The binder covers a surface built mostly from beta strands and edged by loops, where hydrophobic side chains lie among charged and polar ones. The target is a bacterial DUF4926 domain-containing protein, and the binder is an antibody Fv.

Target sequence: MELPCDVLLHNSLIGLKGTAGTLVRINEAGYYEVDLTFGDKTHRVMLPIADTVVIEREPQPAGIEADFEIER

Starting Fv: VH: EVQLLESGGGLVQPGGSLRLSCAASGFTFSSYAMSWVRQAPGKGLEWVSSINADGSEIYYADSVKGRFTISRDNSKNTLYLQMNSLRAEDTAVYYCARDSGKGNDAMYELDVWGQGTTVTVSS VL: QAVLTQPASLSASPGASASLTCTLRSGFIVLLWVIYWYQQKPGSPPQYLLRYQSDAYKQQGSGVPSRFSGSKDASANAGILLISGLQSEDEADYYCMIYDYGEEVFGGGTKLTVL

Numbering runs sequentially along each chain, not by an antibody scheme. All structures and binding changes come from a model's assessment of each variant's interface, not from measurement. Each design is made from and compared with the parent, the best design so far.

## Design 1

The edits are heavy-chain D to F at position 105, with light-chain Y to S at position 57 and Y to D at position 99. Predicted binding is about the same, so the parent stays. F105 removes a negative charge beside target E28 and also touches target N27. S57 hydrogen-bonds to target Y31 but gives up the tyrosine's contacts with target A50, while position 99 remains peripheral. A gain and a loss may be cancelling.

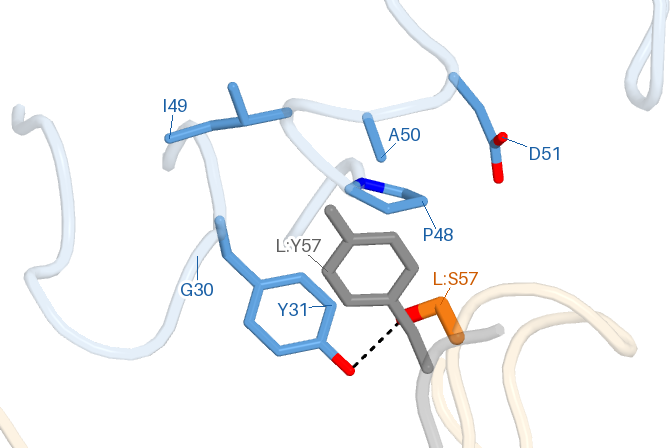
Light-chain Y to S at position 57 near target Y31, P48 and A50, with the old side chain gray, the new one orange and target residues blue. Here and below, any dashes link polar atoms that lie close in one sampled model; the discussion ignores those that don't recur across predictions.

## Design 2

The light chain takes G to K at position 27, R to K at position 51 and D to A at position 100. Predicted affinity falls sharply, and the complex cannot be placed reliably. In the parent, G27 and R51 only graze the target, whereas D100 hydrogen-bonds to target H43 and the backbone of R44. Alanine's side chain can do neither, making it the likeliest culprit, though the edits are not separated.

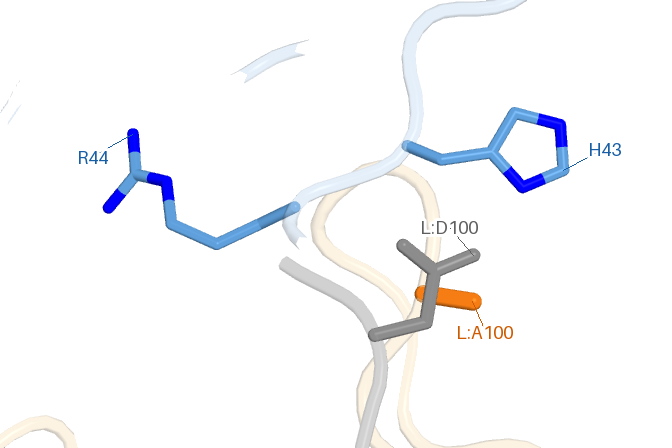
Light-chain D to A at position 100, with target H43 and R44.

## Design 3

Heavy-chain D to E at position 105 joins light-chain L to I at position 32. The prediction is level with the parent, and neither edit is kept. Glutamate preserves the charge repulsion with target E28. I32 leaves target I14, L16 and L36, but keeps target F38 and reaches I70, suggesting that this hydrophobic patch accepts more than one shape.

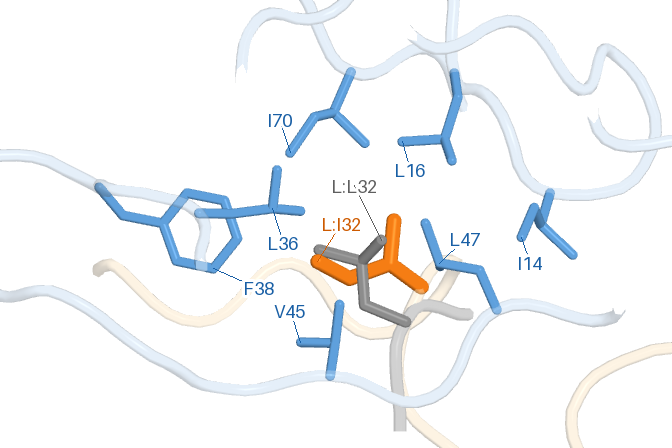
Light-chain L to I at position 32, among target I14, L16, L36, F38 and I70.

## Design 4

With light-chain Y to H at position 101, predicted binding is stronger, and this becomes the parent. Tyrosine lies against target T42, H43 and R44. The smaller histidine concentrates on R44 and adds a hydrogen bond to it, which plausibly repays the lost packing. Elsewhere, heavy-chain Y108 gains a hydrogen bond to target R25.

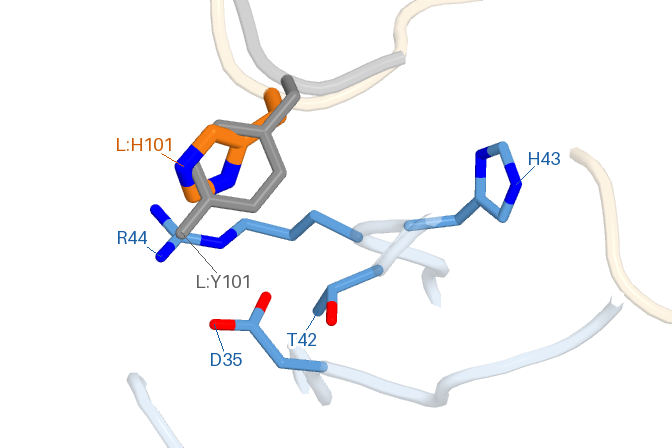
Light-chain Y to H at position 101, beside target T42, H43 and R44.

## Design 5

Light-chain V to I at position 34 comes out behind in the prediction and is dropped. Both side chains touch target Y31 and M46, so the local contacts offer no explanation. Heavy-chain Y108 loses its hydrogen bonds to target R25 and E33, but that need not be the cause.

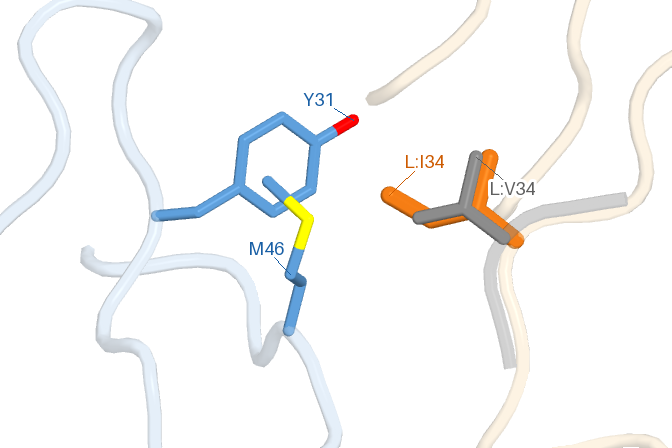
Light-chain V to I at position 34, with target Y31 and M46.

## Design 6

This design combines heavy-chain D to W at position 105 with light-chain L to M at position 31 and H to E at position 101. The modelled interface deteriorates badly, leaving no trustworthy structure. The edits put bulk beside target E28, alter a contact with target I14 and replace the histidine bonded to target R44. Their effects cannot be untangled.

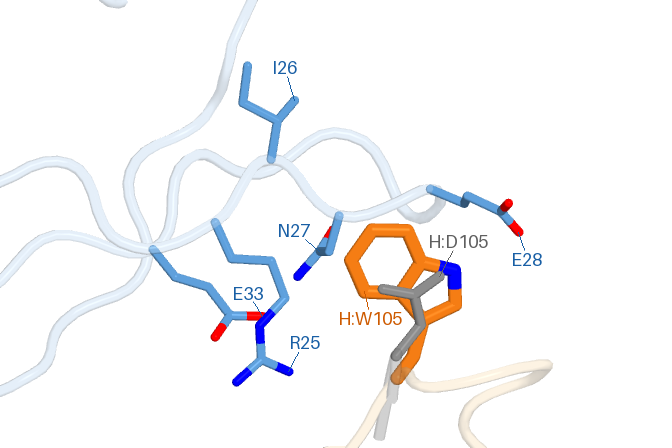
Heavy-chain D to W at position 105, near target R25, N27 and E28.

## Design 7

The heavy chain takes D to Y at position 105 and A to S at position 106. Predicted binding is much weaker. Y105 rests against target N27 and E28 without the charge repulsion, but S106 lacks the backbone hydrogen bonds that A106 makes to target R25 and N27. Side-chain edits can move a backbone, and either one may have shifted this loop.

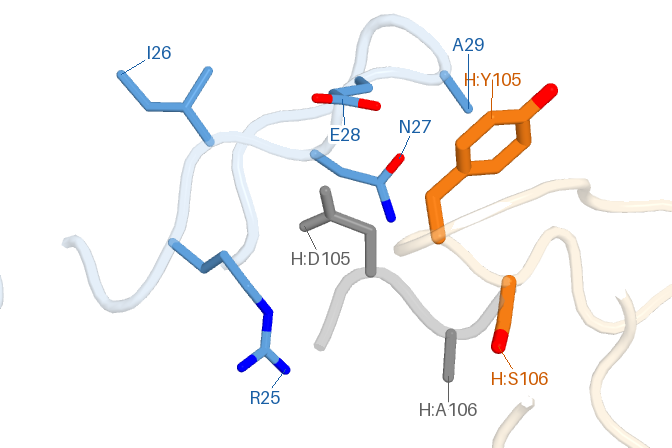
Heavy-chain D to Y at position 105 and A to S at position 106, along target R25 to A29.

## Design 8

On its own, heavy-chain Y to I at position 108 makes predicted affinity fall steeply. Tyrosine lies against target M46 and hydrogen-bonds to target R25 and E33. Isoleucine, shorter and without a hydroxyl, scarcely reaches M46. Heavy-chain A106 and M107 lose contacts too, suggesting that the ring helps seat the whole loop.

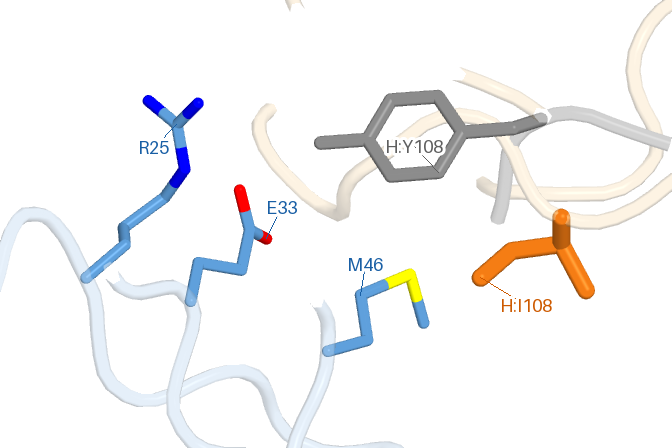
Heavy-chain Y to I at position 108, with target R25, E33 and M46.

## Design 9

The light-chain edits are L to K at position 32, W to Y at position 33 and H to T at position 101. The design comes out far behind in the prediction, with no dependable binding geometry. The parent's L32 sits among target I14, L16, L36, F38 and V45, where burying a lysine's charge should be costly. Changing the residues that meet target H43 and R44 may also contribute.

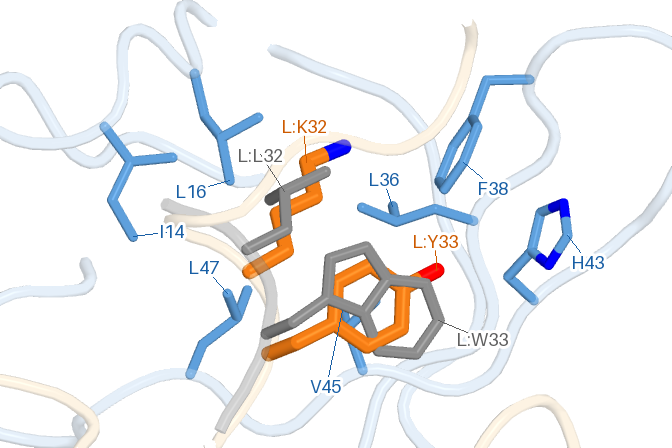
Light-chain L to K at position 32 and W to Y at position 33, laid onto the parent's pose near target I14, L16, L36, F38 and H43.

## Design 10

After light-chain Y to N at position 57, the modelled interface deteriorates greatly. Asparagine still meets target Y31 and P48, but loses target G30 and A50, including the hydrogen bond to the A50 backbone. The broad ring seems valuable here. Serine's apparent harmlessness in design 1 may reflect its accompanying edits or its different parent.

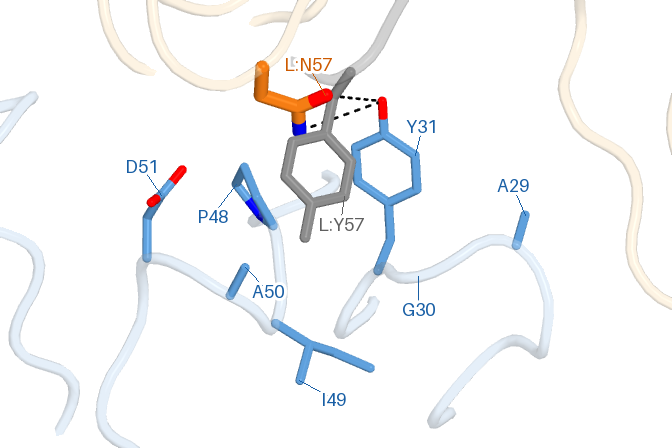
Light-chain Y to N at position 57, near target G30, Y31, P48 and A50.

## Design 11

The light chain takes W to F at position 33, D to E at position 100 and H back to Y at position 101. Predicted affinity falls. F33 keeps the same packing partners. The longer E100 holds target H43 but misses the backbone of target R44, and Y101 exchanges the other hydrogen bond to R44 for wider packing. Losing those bonds is a reasonable explanation.

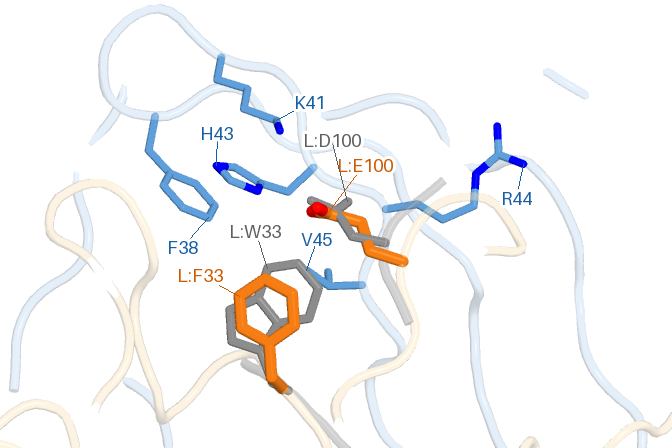
Light-chain W to F at position 33 and D to E at position 100, with target F38, H43, R44 and V45.

## Design 12

Heavy-chain N to S at position 104 and A to F at position 106 together give weaker predicted binding. Both positions lose their backbone hydrogen bonds to target R25, although F106 retains the one to target N27. A new salt bridge from heavy-chain E57 to target R25 apparently does not compensate.

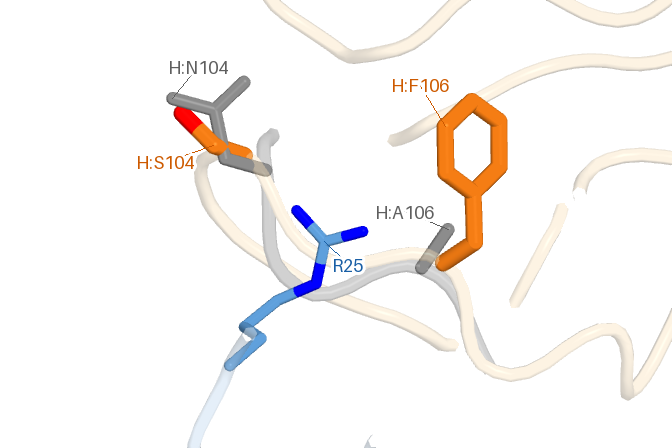
Heavy-chain N to S at position 104 and A to F at position 106, beside target R25.

## Design 13

Here the light chain receives V to I at position 34, A to K at position 56 and Y to A at position 99. Predicted affinity rises, and all three edits pass into the new parent. Where A56 has no consistent contact, K56 lies against target L13 and forms a salt bridge with target D51. This is the likeliest source of the gain, though it is not isolated: I34 alone is unfavorable in design 5, and position 99 still only skims target R44. Heavy-chain Y108 loses its hydrogen bonds here too, so they appear dispensable.

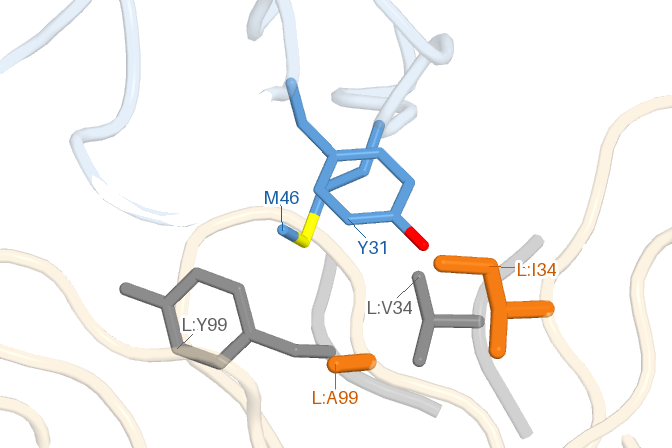
Light-chain V to I at position 34 and Y to A at position 99, with target Y31 and M46.

## Design 14

With light-chain F to Y at position 28 and S to T at position 54, the modelled interface improves, and both edits carry forward. Either ring at position 28 rests on target H43. Threonine, with its extra methyl group, settles against target L13, which serine only brushes. That contact may explain the gain, but the tyrosine could share in it.

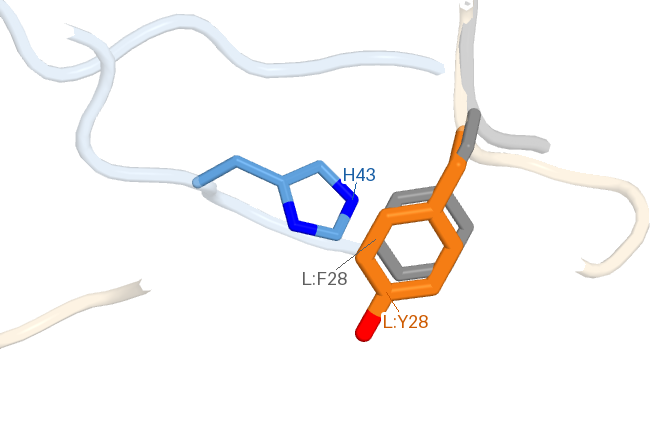
Light-chain F to Y at position 28, beside target H43.

## Design 15

Light-chain W to F at position 33 leaves predicted binding essentially unchanged, and the parent stays. Both rings contact target H43 and V45, so the smaller one seems sufficient. This also suggests that design 11 suffers mainly from its other edits.

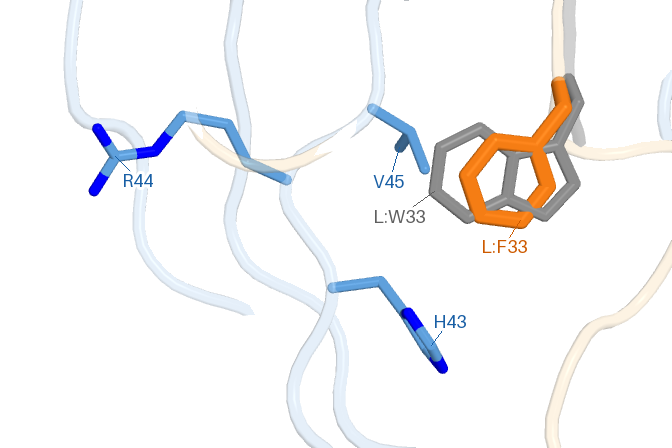
Light-chain W to F at position 33, with target H43, R44 and V45.

## What the predictions favor

Design 14 is the best overall, far ahead of the start in the prediction and with a confidently modelled interface. It differs from the start by light-chain Y28, I34, T54, K56, A99 and H101.

Final Fv: VH: EVQLLESGGGLVQPGGSLRLSCAASGFTFSSYAMSWVRQAPGKGLEWVSSINADGSEIYYADSVKGRFTISRDNSKNTLYLQMNSLRAEDTAVYYCARDSGKGNDAMYELDVWGQGTTVTVSS VL: QAVLTQPASLSASPGASASLTCTLRSGYIVLLWIIYWYQQKPGSPPQYLLRYQTDKYKQQGSGVPSRFSGSKDASANAGILLISGLQSEDEADYYCMIADHGEEVFGGGTKLTVL

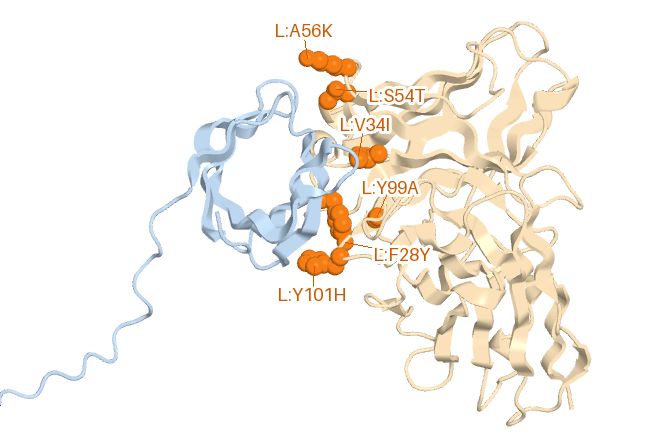
The final complex, with the target pale blue, the binder pale orange and the side chains that differ from the start as orange spheres.

Along target H43 and R44, the predictions favor compact hydrogen-bonding partners: light-chain D100 and H101, although the histidine shows only packing in the final model. The hydrophobic patch around target F38 and V45 suits leucine or isoleucine at light-chain position 32 and tryptophan or phenylalanine at 33. Near target L13, P48 and D51, the preferred light-chain set is a small threonine at 54, a positive lysine at 56 and a broad tyrosine ring at 57.

On the heavy chain, the predictions favor the Y108 ring against target M46 and a small alanine at 106, its backbone bonded to target N27. Removing the charge of heavy-chain D105 brings no net predicted gain in any combination tried. The clearest things to avoid are isolated swaps of heavy-chain Y108 or light-chain Y57 for smaller, non-aromatic residues. With less certainty, because the edits come in groups, the predictions also argue against a charge at light-chain position 32, losing the hydrogen bonds of light-chain D100, and disturbing the heavy-chain loop beside target R25 and N27.